# A nanobody against acylphosphatase

The target was an acylphosphatase from unclassified Gammaproteobacteria.

Target sequence: MGYEVTDATVALTGLIRGRVQGVLFWAETLARARKLGLKGWVKNTREGDVAVLLAGPEEDVRSMQNWLRSDPPLARVDSVELTECAPPACSGFEIRY

Starting nanobody, numbered sequentially along the chain: QVKLEESGGGLVQAGRSLRLSCAASEHLSSFLIMGWFRQAPGKERESVAVIAVENGHTSYADSVKGRFTISRDNAKKTLYLQMNSLKPEDTAVYYCAALKISNVDEWSWGQGTQVTVSS

All structures and outcomes here were predicted computationally, and none was tested by experiment.

## CDR3 and the edge of CDR2

Predicted binding by the D105E mutant trailed that of the baseline, the best design so far. Asp105, in the nanobody's CDR3, had formed a salt bridge with the target's Lys35. Glutamate kept the charge and added a methylene group, but the mutant could not be placed reliably, suggesting that length mattered too.

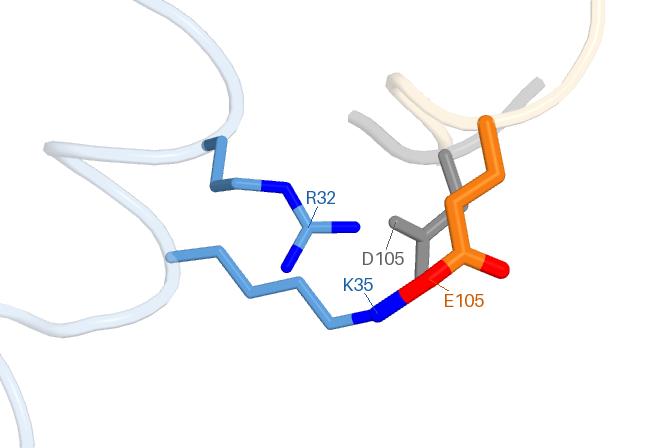
D105E near the target's Arg32 and Lys35, with the old side chain gray, the new one orange and target residues blue. These views use one predicted model apiece and draw its polar contacts as dashes; only those that persist from model to model count as bonds in the text.

With H57Y, predicted binding improved, and this mutant became the baseline. His57, in CDR2, had rested against the target's Trp26, Ile95 and Tyr97 and hydrogen-bonded to Tyr97. Tyrosine lost that bond but kept all three neighbors, and its larger ring may have covered this hydrophobic patch better.

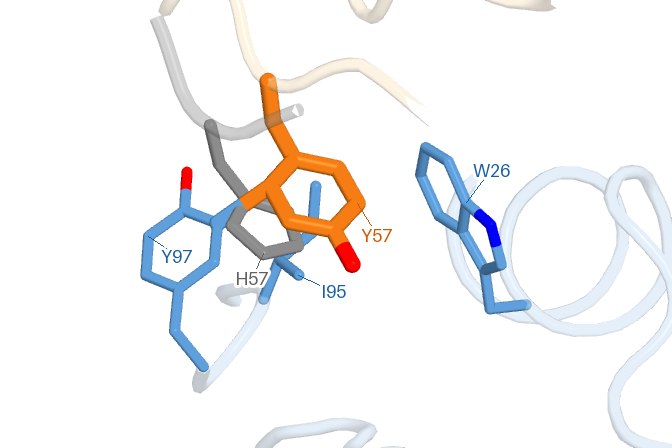
H57Y with the target's Trp26, Ile95 and Tyr97.

When L99R was introduced, modelled binding improved greatly, and the substitution joined H57Y in the baseline. Leu99, in CDR3, had only grazed the target's Ala31. Arginine packed against it and formed a salt bridge with the target's Glu28, which lost its hydrogen bond to the nanobody's Trp107. The new charge pair probably drove the gain, helped by changes in CDR2: Asn55 bonded to the backbone of the target's Ile95, while Tyr57 bonded to the target's Asn44 and touched its Arg96.

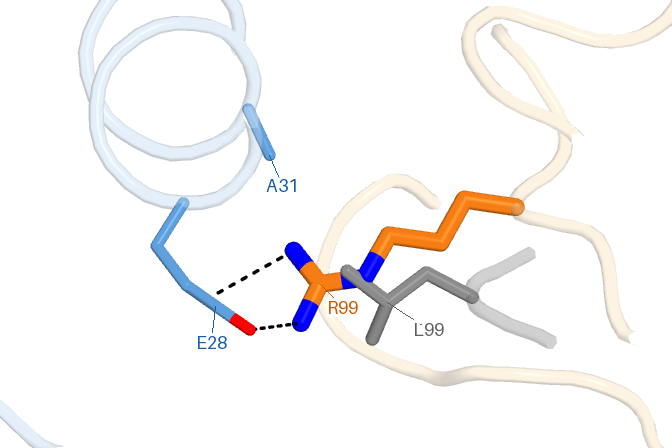
L99R with the target's Glu28 and Ala31.

## CDR2 and neighboring CDR1

Mutant G56W showed greatly diminished predicted binding. Gly56, in CDR2, had just brushed the target's Tyr97, and tryptophan found no lasting partner. The nanobody's Tyr57 and Ser59 lost hydrogen bonds to the target's Asn44 and Trp26, respectively, and its Arg99 left the target's Ala31. The loop may have needed glycine's small size or backbone freedom.

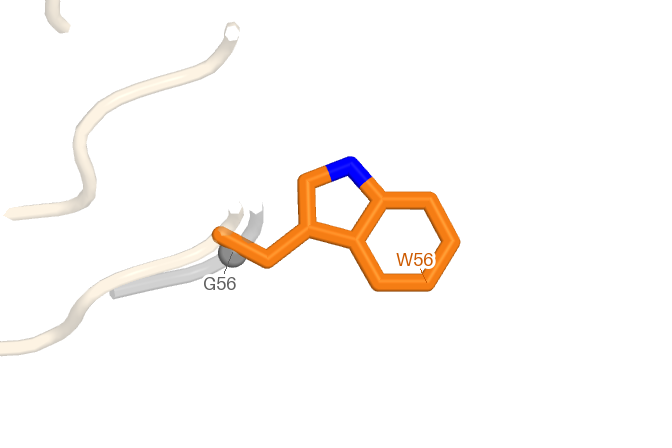
G56W, with the earlier binder superposed on the mutant's pose.

Following Y57I, the target was expected to be bound far worse than by the baseline. Isoleucine still touched the target's Trp26, Ile95, Arg96 and Tyr97, but had no hydroxyl to bond with its Asn44, and the nanobody's Ser59 lost its bond to Trp26. Hydrophobic contact alone was apparently insufficient.

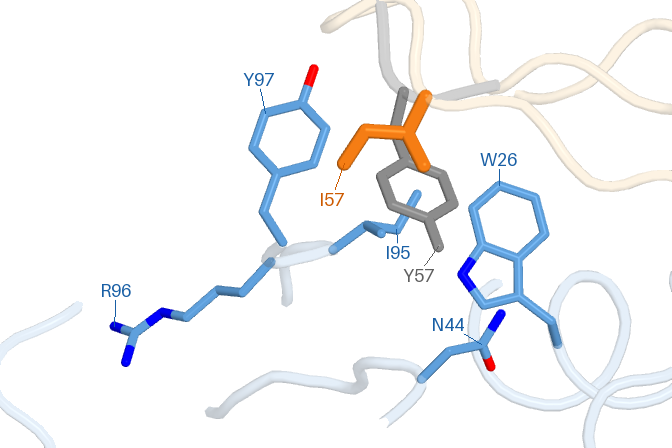
Y57I with the target's Trp26, Asn44, Ile95, Arg96 and Tyr97.

Computed binding by the S59N mutant fell far short of the baseline. Ser59, in CDR2, had touched the target's Val23 and Trp26 and hydrogen-bonded to the latter; asparagine kept only the packing against Trp26. The nanobody's Ala52 and Tyr57 also lost that ring, and its Asn55 lost the backbone bond, as though the larger amide had pushed the loop away.

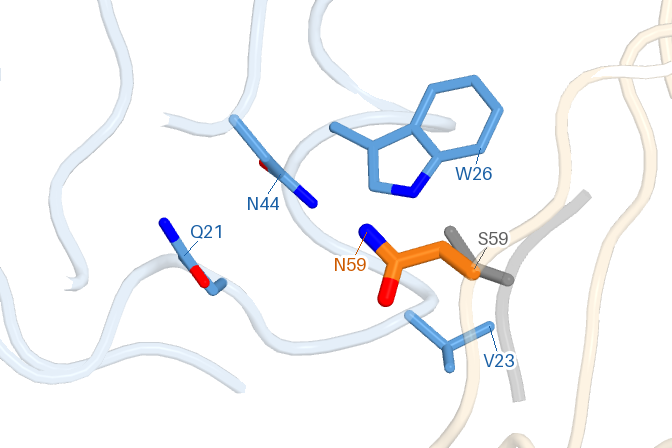
S59N with the target's Gln21, Val23, Trp26 and Asn44.

With L32Q, predicted binding deteriorated sharply. Leu32, in CDR1, had lain along a target helix, against Leu30, Ala31 and Arg34. The mutant had no dependable binding pose, plausibly because a polar amide suited that largely nonpolar surface poorly.

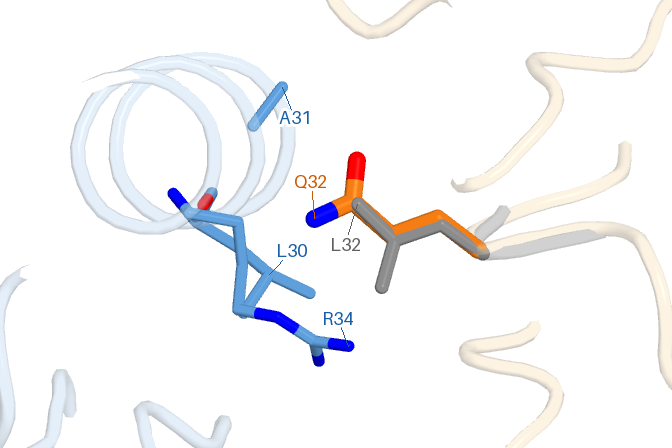
L32Q superposed on the baseline pose, with the target's Leu30, Ala31 and Arg34.

When Y57R was introduced, modelled binding was greatly weakened, and the complex became uncertain. A flexible cation had replaced the ring that lay among the target's Trp26, Ile95 and Tyr97. Loss of that packing, perhaps with repulsion from the target's Arg96, was a likely cause.

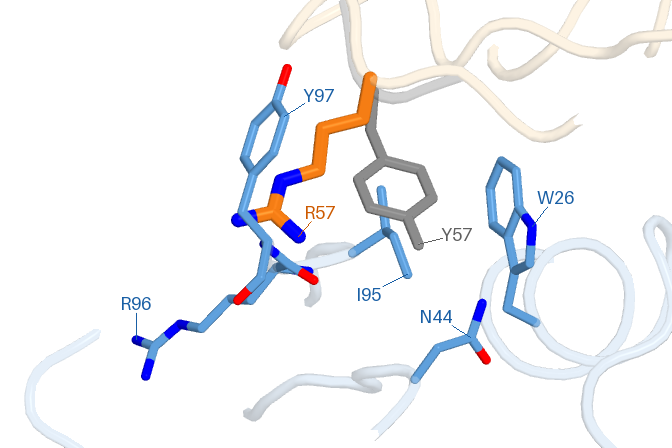
Y57R superposed on the baseline pose, with the target's Trp26, Asn44, Ile95, Arg96 and Tyr97.

Mutant V50I had much lower predicted binding. Val50, in CDR2, had touched the target's Val23 and Trp26, whereas isoleucine reached only Val23, and the nanobody shifted. Its Ser59 gained contact with the target's Gly22 and its Asp62 paired with the target's Arg19, but CDR1 lost contacts with the target's Leu30, Ala31 and Arg34. One extra carbon seemed too much for this site.

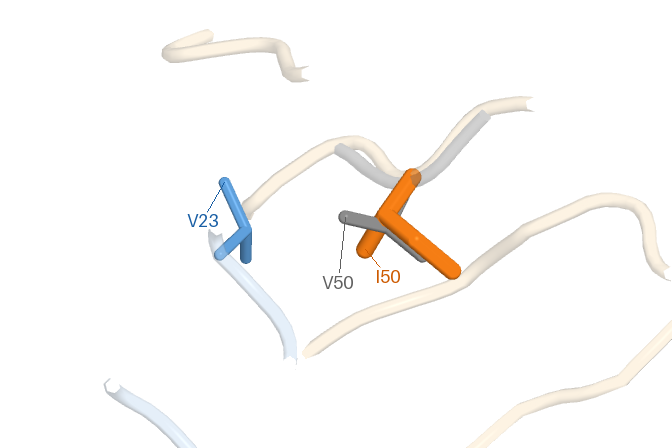
V50I with the target's Val23, the earlier binder superposed on the mutant's pose.

Following I33F, expected binding was far poorer than the baseline's. Ile33, in CDR1, had fitted against the target's Ala27 and Leu30. No trustworthy pose emerged with phenylalanine, whose rigid ring may have been too bulky against the helix.

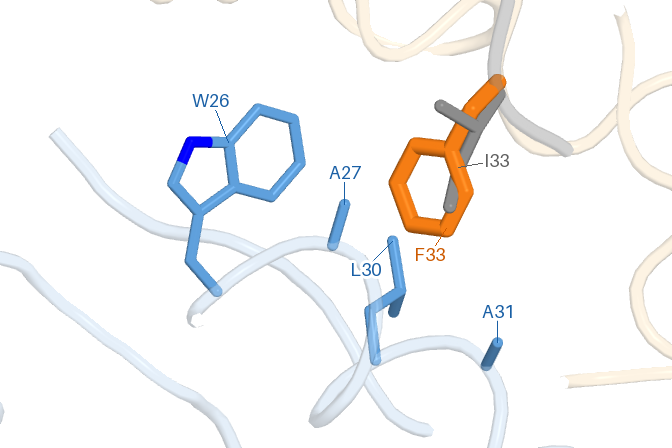
I33F superposed on the baseline pose, with the target's Trp26, Ala27, Leu30 and Ala31.

## The helix-facing residues and the aromatic patch

Predicted binding by the R99A mutant lagged far behind the baseline, and its placement was uncertain. Alanine could neither pair with the target's Glu28 nor match arginine's reach toward its Ala31. Since the earlier leucine had supported a pose without any salt bridge, lost bulk probably mattered alongside lost charge.

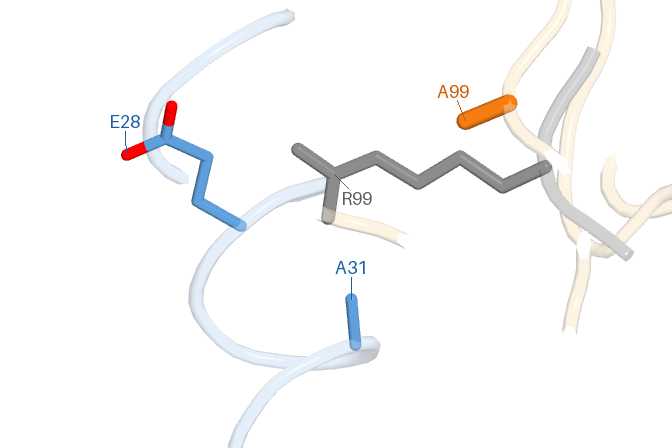
R99A with the target's Glu28 and Ala31.

With D105E, now made in the baseline carrying H57Y and L99R, computed binding dropped steeply. Asp105 had both packed against and paired with the target's Lys35. Glutamate again gave no reliable pose, so the gains elsewhere had evidently not made the longer acid acceptable.

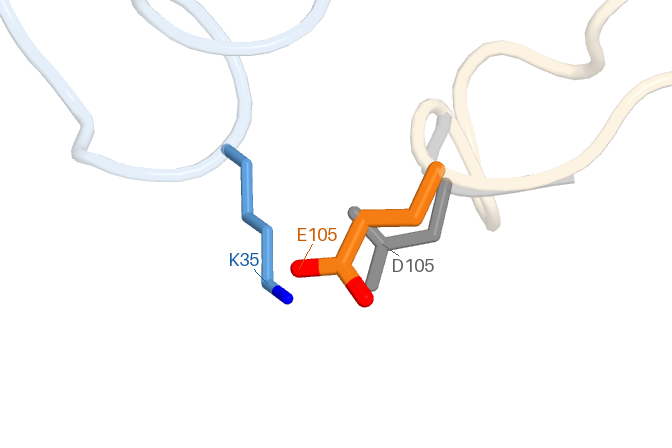
D105E superposed on the baseline pose, with the target's Lys35.

When Y57W was introduced, predicted binding weakened severely, with no convincing complex. Tryptophan was aromatic, but wider than tyrosine and without the hydroxyl suited to the target's Asn44. The patch around the target's Trp26 therefore seemed to select for shape as well as aromatic character.

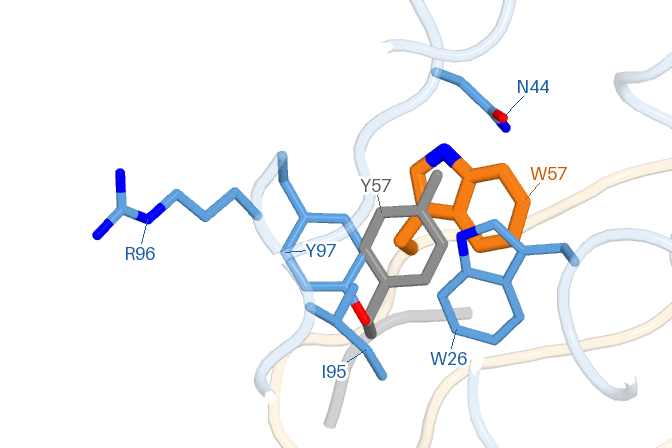
Y57W with the target's Trp26, Asn44, Ile95, Arg96 and Tyr97.

Mutant V104L showed enhanced predicted binding and became the baseline. Val104, in CDR3, had touched the target's Ala31 and Lys35; leucine touched Arg34 and Lys35 instead, while the nanobody's Arg99 lost contact with Ala31. The longer side chain may have fitted better against the hydrocarbon stems of the two basic residues, though the contacts alone did not establish why.

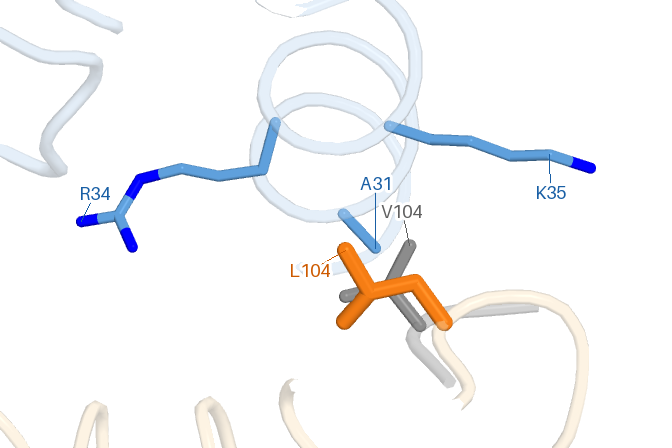
V104L with the target's Ala31, Arg34 and Lys35.

Following L104Q, the target was predicted to be bound far less well. Glutamine held no stable contact where leucine had met the target's Arg34 and Lys35, and the pose moved. The nanobody's Trp107 regained its bond to the target's Glu28, but framework Ser47 left the target's Val23 and Leu24, and the backbone bond made by the nanobody's Asn55 broke. Position 104 appeared to need a nonpolar side chain.

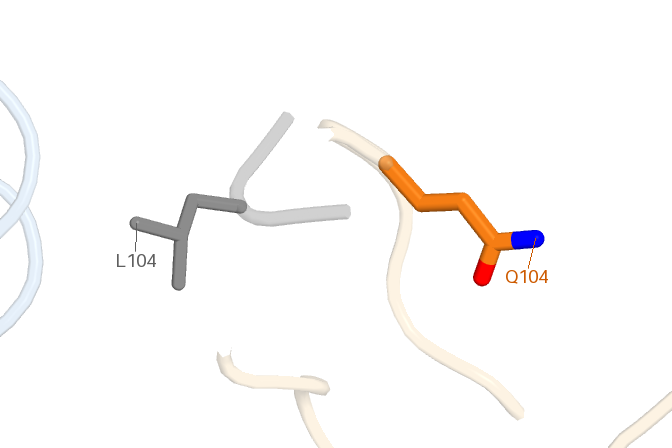
L104Q, with the earlier binder superposed on the mutant's pose.

## The CDR1 margin and the CDR2 surface

Modelled binding by the S30N mutant resembled that of the baseline, and the substitution was not kept. Neither serine nor asparagine at this CDR1 position made persistent contact with the target, which probably explained the indifference.

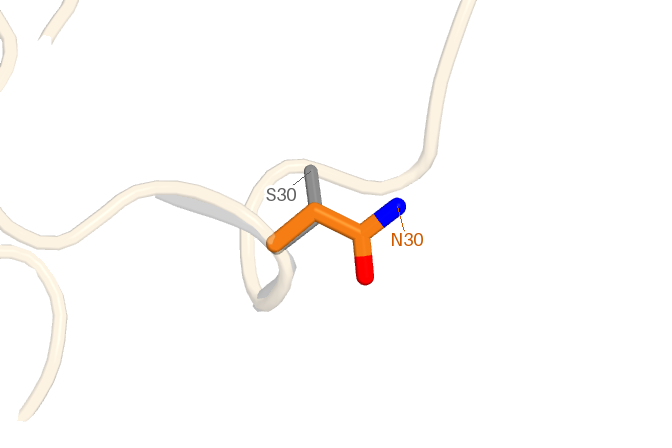
S30N, with no target residue close enough to be drawn.

With Y57M, predicted binding declined sharply. Methionine touched the target's Trp26 and Tyr97 but lost Ile95, Arg96 and the hydrogen bonds to Asn44 and Tyr97. The nanobody's Leu104 gained the target's Ala31, while its Leu32, Ile33 and Ser47 each lost a contact. A flexible chain apparently could not brace the interface as tyrosine had.

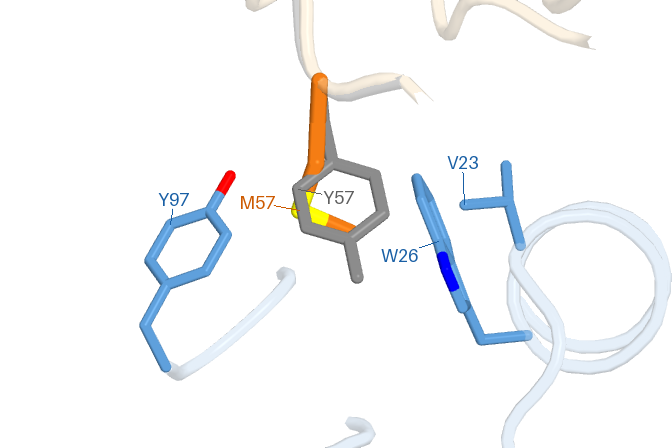
Y57M with the target's Val23, Trp26 and Tyr97, the earlier binder superposed on the mutant's pose.

## The interface as a whole

The best design carried H57Y, L99R and V104L. Its interface was modelled with confidence, and its predicted binding far exceeded that of the starting nanobody.

Final sequence: QVKLEESGGGLVQAGRSLRLSCAASEHLSSFLIMGWFRQAPGKERESVAVIAVENGYTSYADSVKGRFTISRDNAKKTLYLQMNSLKPEDTAVYYCAARKISNLDEWSWGQGTQVTVSS

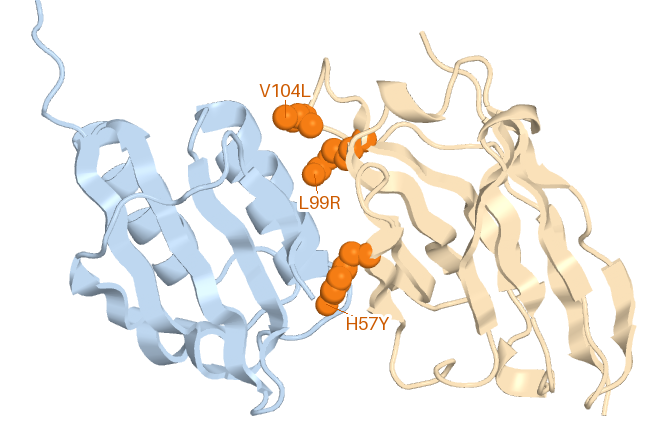
The final complex, with the target pale blue, the nanobody pale orange and the substituted side chains as orange spheres.

The predictions favored a binder that covered the target's helical face with closely fitted nonpolar side chains and paired with its charges. On the nanobody, Leu32 and Ile33 covered the target's Ala27, Leu30 and Ala31; Val50 met its Val23 and Trp26; and Leu104 lay against its Arg34 and Lys35. The nanobody's Phe37, Ser47 and Trp107, never varied, contacted the target's Leu24. Three salt bridges accompanied this packing: nanobody Arg99 to target Glu28, nanobody Asp105 to target Lys35, and the unvaried nanobody Glu54 to target Arg34.

At the target's patch of Trp26, Ile95, Arg96 and Tyr97, the predictions preferred tyrosine at binder position 57 over every alternative tried, probably because it combined a flat ring with a hydroxyl for the target's Asn44. Its neighbors did best when small, with glycine at 56 and a hydrogen-bonding serine at 59.

The predictions disfavored polar amides at nonpolar positions 32 and 104, truncation at 99, and larger side chains at 33, 50, 56, 59 and 105, even when the chemistry was conserved. Added size was favored only where it brought suitable chemistry and apparently had room: tyrosine at 57, arginine at 99 and leucine at 104.